# Shaping a nanobody against TusB

A tryptophan ends the chain of TusB, a subunit of a bacterial sulfurtransferase complex. The strand leading up to it and a neighbouring helix form much of the site for this 125-residue nanobody. All structures and binding changes here are computed, not measured.

Target sequence: MKVLHIIKKTNDTYAWEAALRQREKKDGQVLVLLLHDAVLASGPVDADGVFACRDDVAARGVKTKAQLVGYEEIVKMLLEADSVVCW

Starting nanobody: QVQLQESGGGLVQAGGSLRLSCAASGRTSNLLLMGWFRQAPGKEREFVATILIQLGMIYYTDSVKGRFTISRDNAKNTVYLQMNSLKPDDTAVYYCAARLARRSYYEPEPKGGYWGQGTQVTVSS

Here is the predicted structure of the unmutated complex.
């Protein structure tokens, strides 16, 4: 089971805690996609399975250690996931 | 719990135009993405155009840029694909796709999102 968590707000600790707890259960693959202001995140952005929208990062002029993904890859992630949780 | 209904396909000569519609009905309050994919005989389904609703972003595959336009009527949960300057290589079954967002990962969801049954577009020379 592949679950995609979308985080849109900076410092959304509840969303991060929910995603990390689900990953700890090893009940499948858990991915995190950072959009909008969440690309400014201070969470564990360099962990495996954490991605940031390339356009949102560029628009905000920030550096991130998260793996960058473009719009086409984002669409693929949204369609390939078994579940999408949007925070 | 979402149904997608495509319309507007048909037979058209090269250089012509068609407008596809996809109406979403059912539980549509959490639409995240709506868009169009196509599959030609013997090929894999490929991305054509999408709207990522929460971001307001529109994206096209390179082969249709400048010829196709995707648009959305928010009040009707309907997306359109205006296809101009059609080429024989555009011949395919065009599928509407949508993805909802959930607040909880425990809620059951259809795998791969919601898909319409497809509408045939045939472009003759």
């Amino acid at each position: 089971m592949k679950v995609l968590h979308i985080i849109k707000k900076t410092n959304d600790t509840y969303a991060w805690e929910a995603a990390l707890r689900q990953r700890e259960k090893k009940d499948g693959q858990v991915l995190v996609l950072l959009l909008h202001d969440a690309v400014l995140a201070s969470g564990p952005v360099d962990a495996d399975g954490v991605f940031a929208c390339r356009d949102d990062v560029a628009a905000r002029g920030v550096k991130t250690k998260a793996q960058l993904v473009g719009y086409e890859e984002i669409v693929k992630m949204l369609l390939e996931a078994d579940s999408v949780v949007c925070w | 719990q979402v149904q997608l209904q495509e319309s507007g396909g048909g037979l058209v000569q090269a250089g012509g135009s068609l407008r596809l519609s996809c109406a979403a009905s059912g539980r549509t309050s959490n639409l995240l993405l709506m868009g169009w994919f196509r599959q030609a005989p013997g090929k894999e389904r490929e991305f054509v155009a999408t709207i990522l609703i929460q971001l307001g972003m529109i994206y096209y595959t390179d082969s249709v840029k400048g010829r196709f336009t995707i648009s959305r009527d928010n009040a009707k949960n309907t997306v359109y694909l205006q296809m101009n300057s059609l080429k024989p290589d555009d011949t395919a079954v065009y599928y509407c796709a949508a993805r909802l967002a959930r607040r909880s990962y425990y809620e059951p969801e259809p795998k791969g999102g919601y898909w319409g049954q497809g509408t045939q577009v045939t472009v003759s020379s």

Numbering runs sequentially along each chain, without an antibody scheme. At the start, the binder's Leu32, Leu33, Phe37 and Leu52 lie against the helix carrying target Tyr71, Leu78 and Leu79, while the CDR3 loop pairs with the backbone of target Val84 and Cys86. Every substitution is in the binder and is made on the running best.

## CDR2, CDR3 and the target helix

Problem: Do T50W and Q54F weaken the interaction with the target?

Solution: Yes, they are predicted to weaken it. In CDR2, Thr50 hydrogen-bonds to target Tyr71, and Gln54 grazes target Lys8 and Cys86. The variant cannot be placed reliably, so the role of either new ring is unclear.

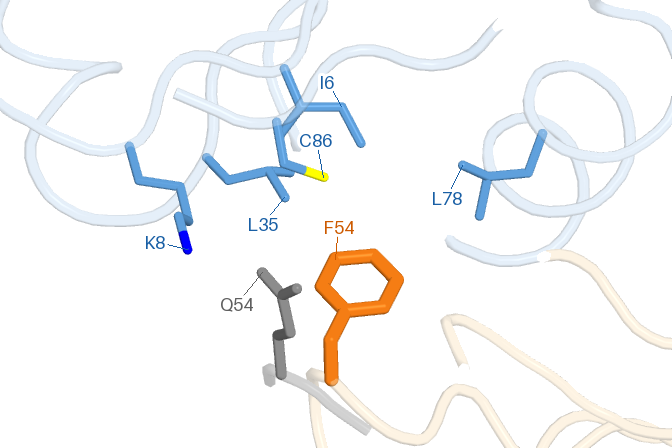
Q54F near target Lys8 and Cys86, with the old side chain gray, the new one orange and target residues blue. Throughout, dashed lines are the polar contacts of just the one model drawn; the discussion ignores those that don't recur across predictions.

Problem: If we swap in I51L and K111R, does the binder hold on any differently?

Solution: Not really; the prediction is much as before. Binder position 51 has no lasting contact either way, and both positive side chains at 111 only brush target Asp82.

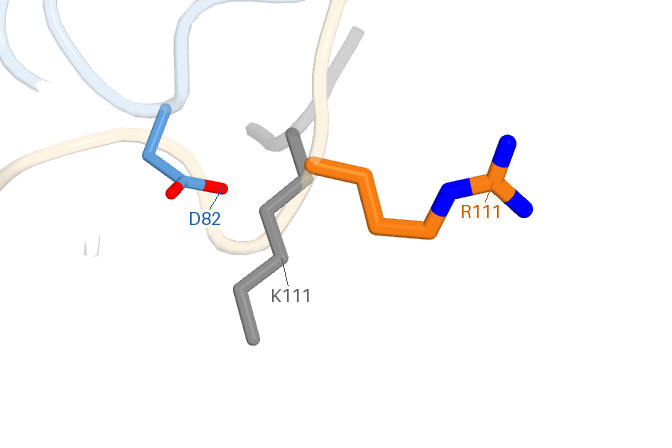
K111R beside target Asp82.

Problem: Do T50F and G112Y tend to improve or spoil binding?

Solution: They seem to do neither in the model. Binder position 50 trades its hydrogen bond to target Tyr71 for packing against Leu79, while binder Tyr112 skims target Asp82. Binder Arg99 gains contact with target Leu79 but loses its bond to Asp82, so the changes may cancel. The starting design stays.

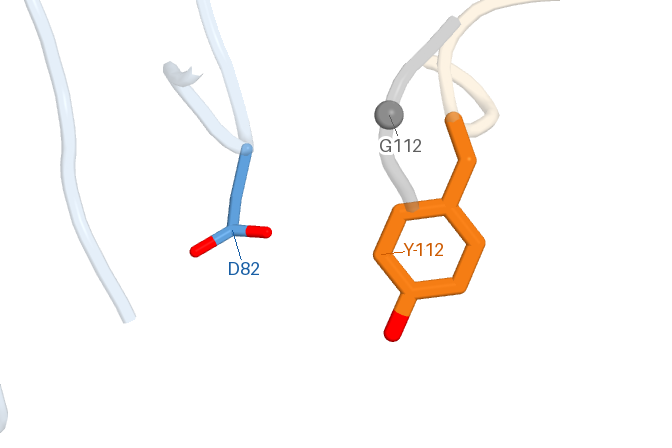
G112Y near target Asp82, with the old binder laid onto the new pose.

## CDR3 between helix and strand

Problem: State whether R99Q is favourable or unfavourable for binding.

Solution: Favourable, by prediction, and it is carried forward. Binder Arg99 hydrogen-bonds to the backbone of target Leu78, Ala81 and Asp82. Glutamine keeps the bonds to Leu78 and Ala81 and still rests against target Val84. A shorter, neutral amide may fit the end of this helix more comfortably.

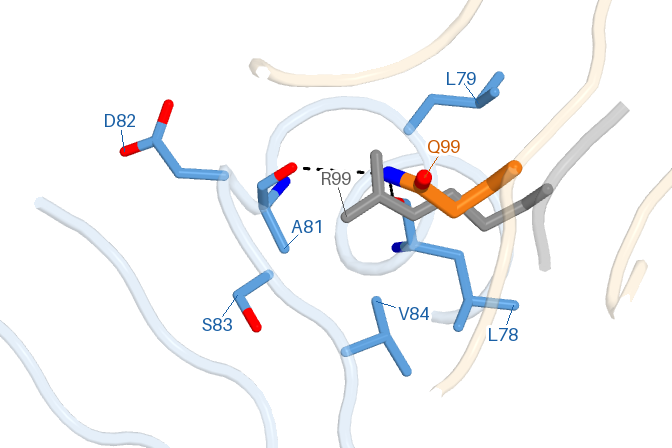
R99Q among target Leu78, Ala81, Asp82 and Val84.

Problem: Indicate whether G112S raises, lowers or preserves binding.

Solution: It lowers predicted binding. Binder Gly112 lightly touches target Leu79, Ala81 and Asp82. The serine variant has no dependable pose, so contacts cannot explain the loss.

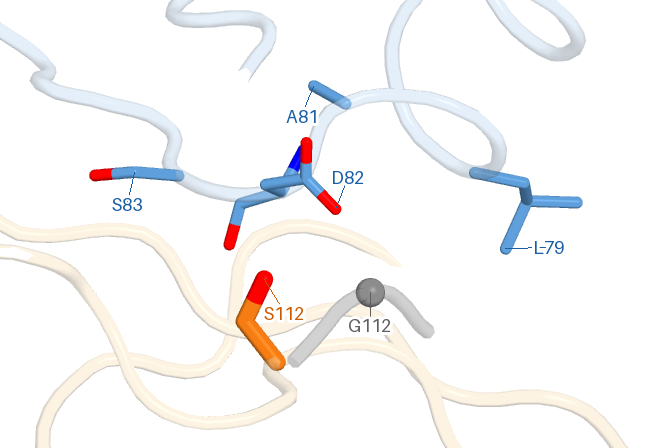
G112S laid onto the earlier pose, near target Leu79, Ala81 and Asp82.

Problem: Would a variant with R102Q and P110N outcompete the running best?

Solution: Yes, it is expected to, and both substitutions stay. Binder Gln102 gives up the backbone bond to target Cys86 but keeps that to Val84, while hydrogen-bonding to Ser83 and leaning on Val85. Binder Asn110 meets target Met1, where proline only grazed Asp82. Either substitution could supply the gain.

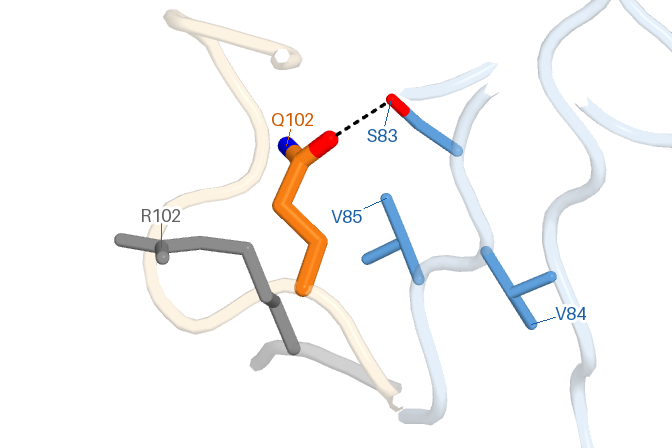
R102Q alongside target Ser83, Val84 and Val85.

## The flanks at target His36 and Asp82

Problem: Do M57D and K111G weaken the interaction?

Solution: No, the modelled interaction tightens, and both are kept. Binder Met57 lies against target Tyr71, whereas Asp57 hydrogen-bonds to target His36, a natural partner for a carboxylate. Binder position 111, by now bonded to the backbone of target Asp82, keeps that link as glycine. The histidine contact is a plausible cause, though the pair shares the credit.

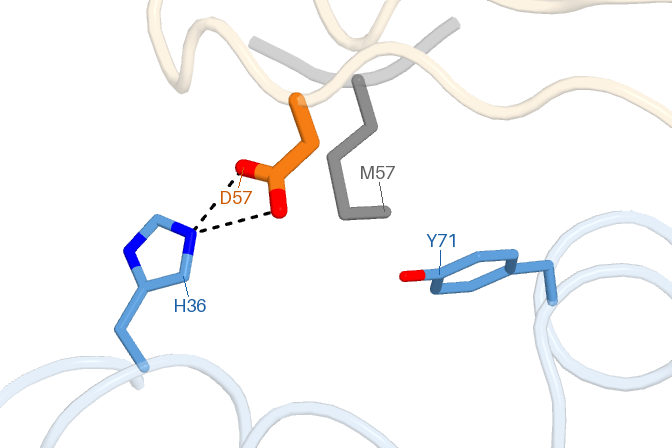
M57D with target His36 and Tyr71.

Problem: With L55F and G112R, does the binder hold on any differently?

Solution: Yes, its predicted hold loosens. Binder Leu55 contacts target Lys8 and Cys86, and phenylalanine adds Ile6, Leu35 and His36. Binder Arg112 gains a salt bridge to target Asp82. These added contacts do not explain the decline, though crowding or loop strain might.

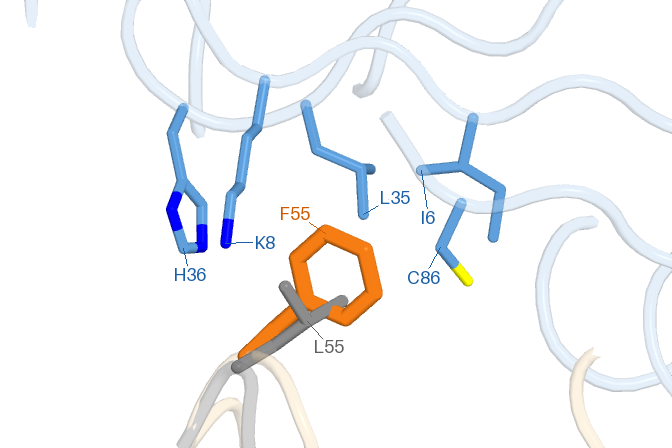
L55F among target Ile6, Lys8, Leu35, His36 and Cys86.

Problem: Does E109P tend to improve or spoil binding?

Solution: Neither, the model suggests, and it is not kept. Like the glutamate, binder Pro109 sits against target Met1 and Ser83, and it adds Asp82. The negative charge appears dispensable.

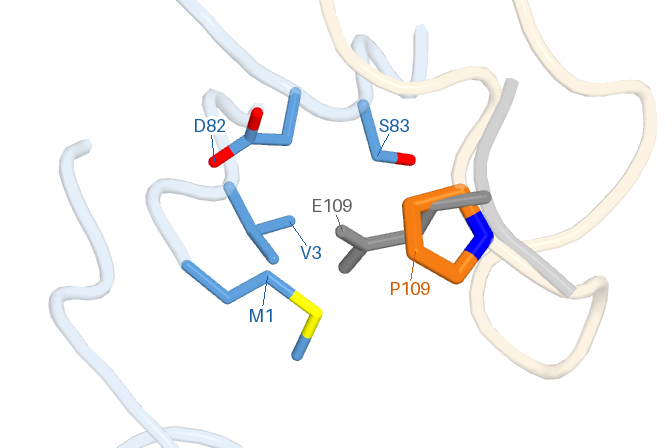
E109P near target Met1, Asp82 and Ser83.

Problem: Are Y59M and Q102L together favourable or unfavourable?

Solution: Strongly unfavourable, as computed. Binder Met59 still meets target Tyr71, but without an aromatic ring. Binder Leu102 keeps the backbone bond to target Val84, yet its hydrocarbon side chain cannot hydrogen-bond to Ser83. Either loss could matter.

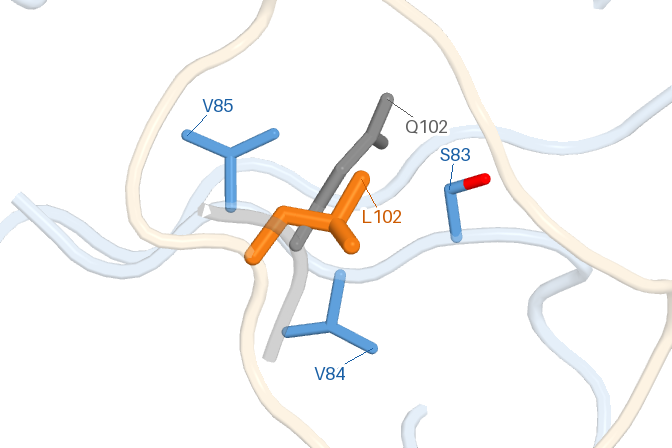
Q102L beside target Ser83, Val84 and Val85.

Problem: Does D57H raise, lower or preserve binding?

Solution: It lowers predicted binding sharply. Binder His57 bonds to target Tyr71 instead of His36, and binder Leu55 loses target Lys8 and Cys86. Despite new contacts elsewhere, the result suggests that aspartate helps hold CDR2 in place.

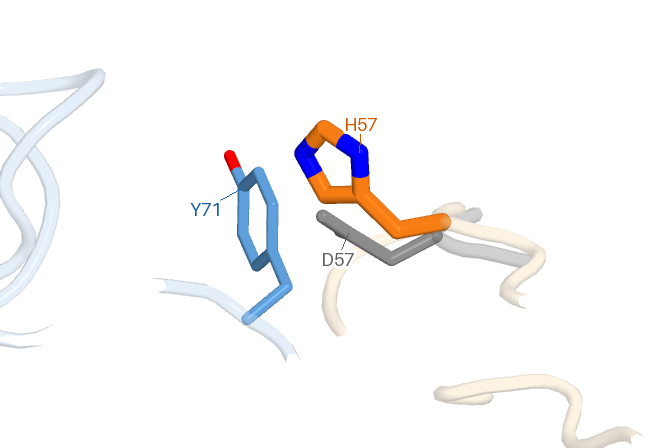
D57H with target Tyr71, the old binder laid onto the new pose.

Problem: Would the L55V variant outcompete the running best?

Solution: No, it is expected to lose by a wide margin. Valine may be too short to reach target Lys8 and Cys86 as leucine does, although no trustworthy pose confirms this.

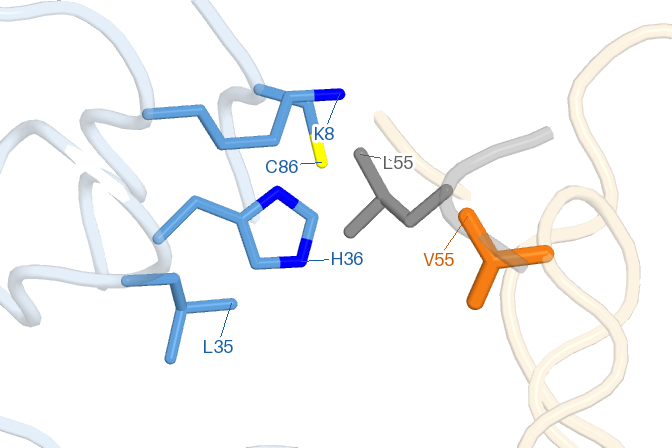
L55V near target Lys8, Leu35, His36 and Cys86.

## The CDR3 backbone and its surroundings

Problem: Does G112E weaken the interaction?

Solution: Yes, greatly, in the prediction, and the pose is uncertain. Glutamate might repel target Asp82, but serine also fares poorly here, so glycine's flexibility may count. Size alone is a doubtful explanation, since tyrosine is tolerated alongside T50F in the starting design.

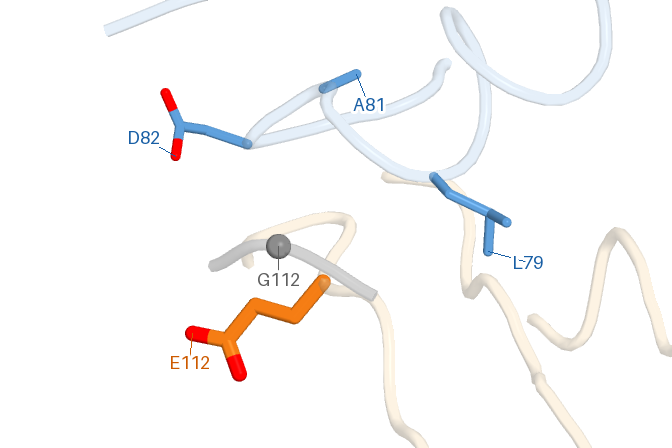
G112E laid onto the earlier pose, near target Leu79, Ala81 and Asp82.

Problem: If we swap in G113N, does the binder hold on any differently?

Solution: Yes, it loses much of its modelled hold. Binder Gly113 makes a backbone hydrogen bond with target Leu79. The variant finds no reliable placement, perhaps because that close approach needs glycine.

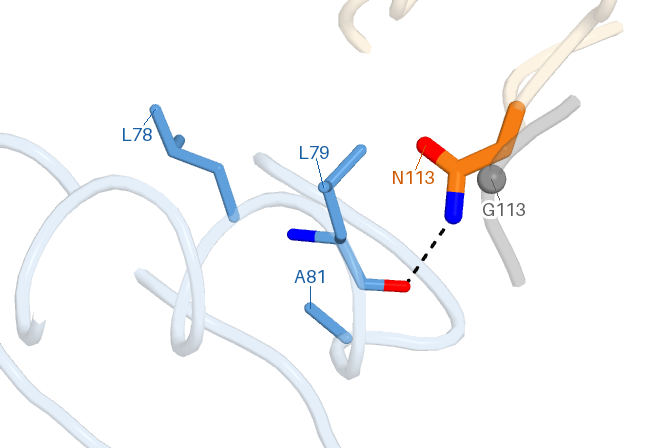
G113N beside target Leu78, Leu79 and Ala81.

Problem: Does A101W tend to improve or spoil binding?

Solution: It tends to spoil predicted binding. Like alanine, binder Trp101 only skims target Val84 and Cys86. Binder Tyr105 gains target Gln22, but binder Leu55 loses Cys86, so the bulky ring may disturb nearby packing.

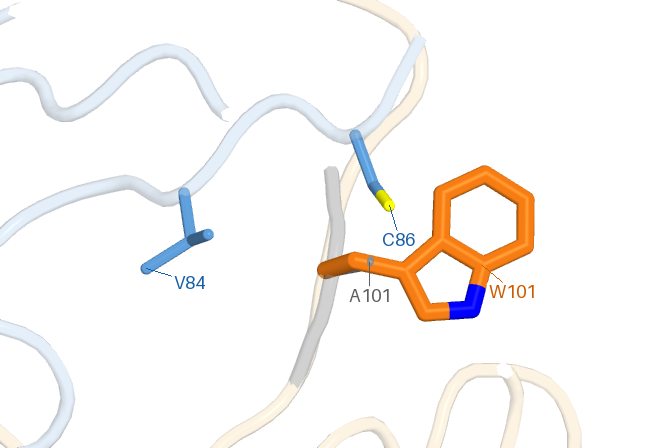
A101W near target Val84 and Cys86.

Problem: State whether E109D with G111P is favourable or unfavourable.

Solution: Unfavourable in the model. The shorter binder Asp109 loses target Ser83 and scarcely reaches Met1. Binder Pro111, which has no backbone NH and restricts the loop, loses the bond to target Asp82. Binder Tyr105 also leaves target Trp87. Neither substitution can be blamed alone.

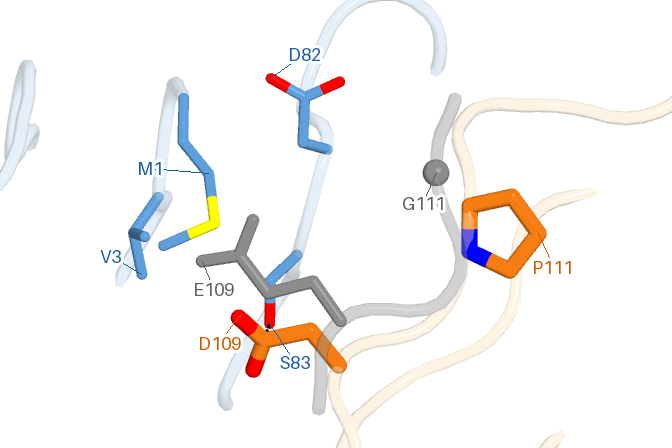
E109D and G111P with target Met1, Asp82 and Ser83.

## The hydrophobic face and adjoining strands

Problem: Do Y59L and G111R raise, lower or preserve binding?

Solution: They lower computed binding. Binder Leu59 still touches target Tyr71, but binder Arg111 loses the backbone bond to target Asp82, and binder Asp57 sits less snugly on target His36. Lysine can make that backbone bond, so it does not strictly require glycine.

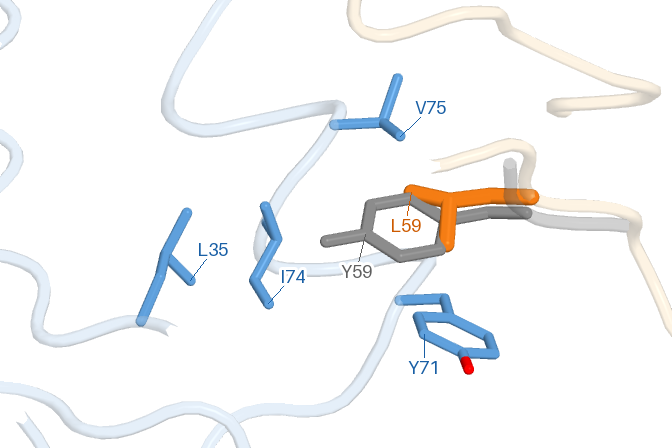
Y59L among target Leu35, Tyr71, Ile74 and Val75.

Problem: Would a variant with L33F and Q102M outcompete the running best?

Solution: No, it is predicted to lose badly. In CDR1, Phe33 adds target Val75 to leucine's contacts with Leu78 and Leu79. Binder Met102 keeps its backbone bond to target Val84 but lacks the bond to Ser83. This echoes Q102L, although both come with a second substitution.

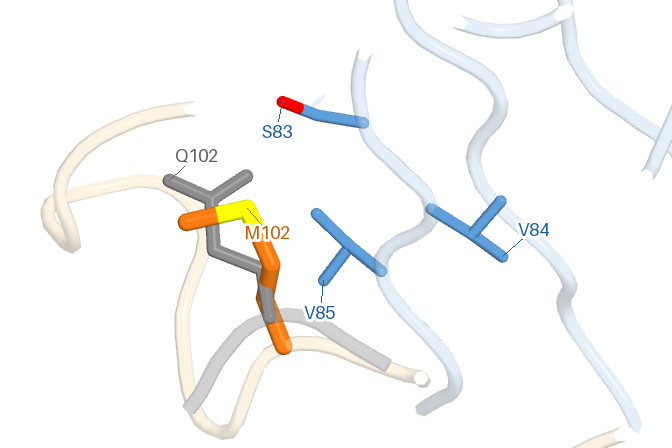
Q102M alongside target Ser83, Val84 and Val85.

Problem: Does L55I weaken the interaction?

Solution: No, the predicted interaction tightens, and the substitution is kept. Binder Ile55 retains target Lys8 and Cys86 and adds Ile6 and Leu35. Binder Tyr105 also gains contact with target His5 and a backbone hydrogen bond to Gln22. Isoleucine has leucine's volume with different branching, so shape probably makes the difference.

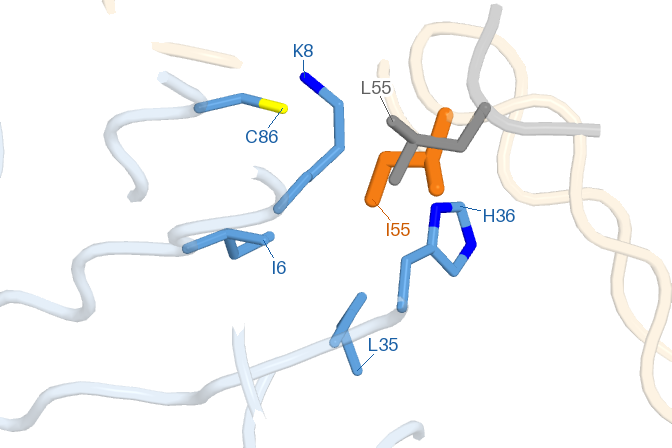
L55I among target Ile6, Lys8, Leu35 and Cys86.

## What TusB wants from a binder

The overall best design carries L55I, M57D, R99Q, R102Q, P110N and K111G. Its predicted binding is far better than at the start, with moderate confidence in the modelled interface.

Final nanobody: QVQLQESGGGLVQAGGSLRLSCAASGRTSNLLLMGWFRQAPGKEREFVATILIQIGDIYYTDSVKGRFTISRDNAKNTVYLQMNSLKPDDTAVYYCAAQLAQRSYYEPENGGGYWGQGTQVTVSS

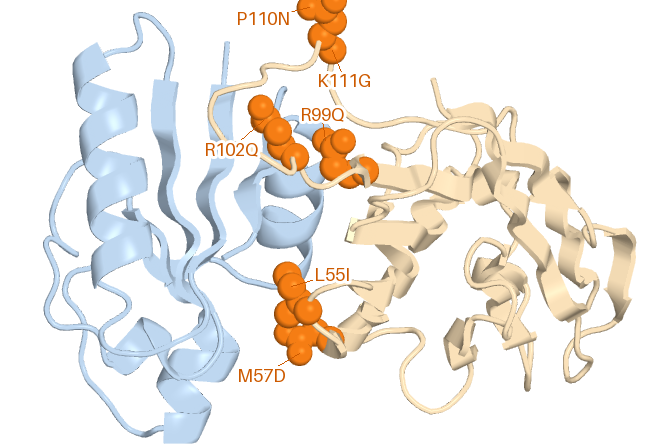
The final complex, with the target pale blue, the binder pale orange and side chains that differ from the start as orange spheres.

The predictions favour hydrophobic cover for the target helix from Tyr71 to Leu79, supplied by binder Leu33, Phe37, Phe47, Leu52, Tyr59 and Trp115. In CDR2, they favour isoleucine at 55 for the patch around target Ile6, Leu35 and Cys86, and aspartate at 57 facing target His36.

In CDR3, they favour glutamine at 99 for the backbone at the helix end, and glycine at 112 and 113. Glutamine at 102, bonding to target Ser83, and a backbone link from 111 to target Asp82 also look useful, though that evidence comes from paired substitutions.

The models argue against valine at binder position 55, histidine at 57 and tryptophan at 101, and more tentatively against nonpolar side chains at 102 or losing the ring at 59. On this surface, they reward matched shape and well-placed hydrogen bonds more than added bulk.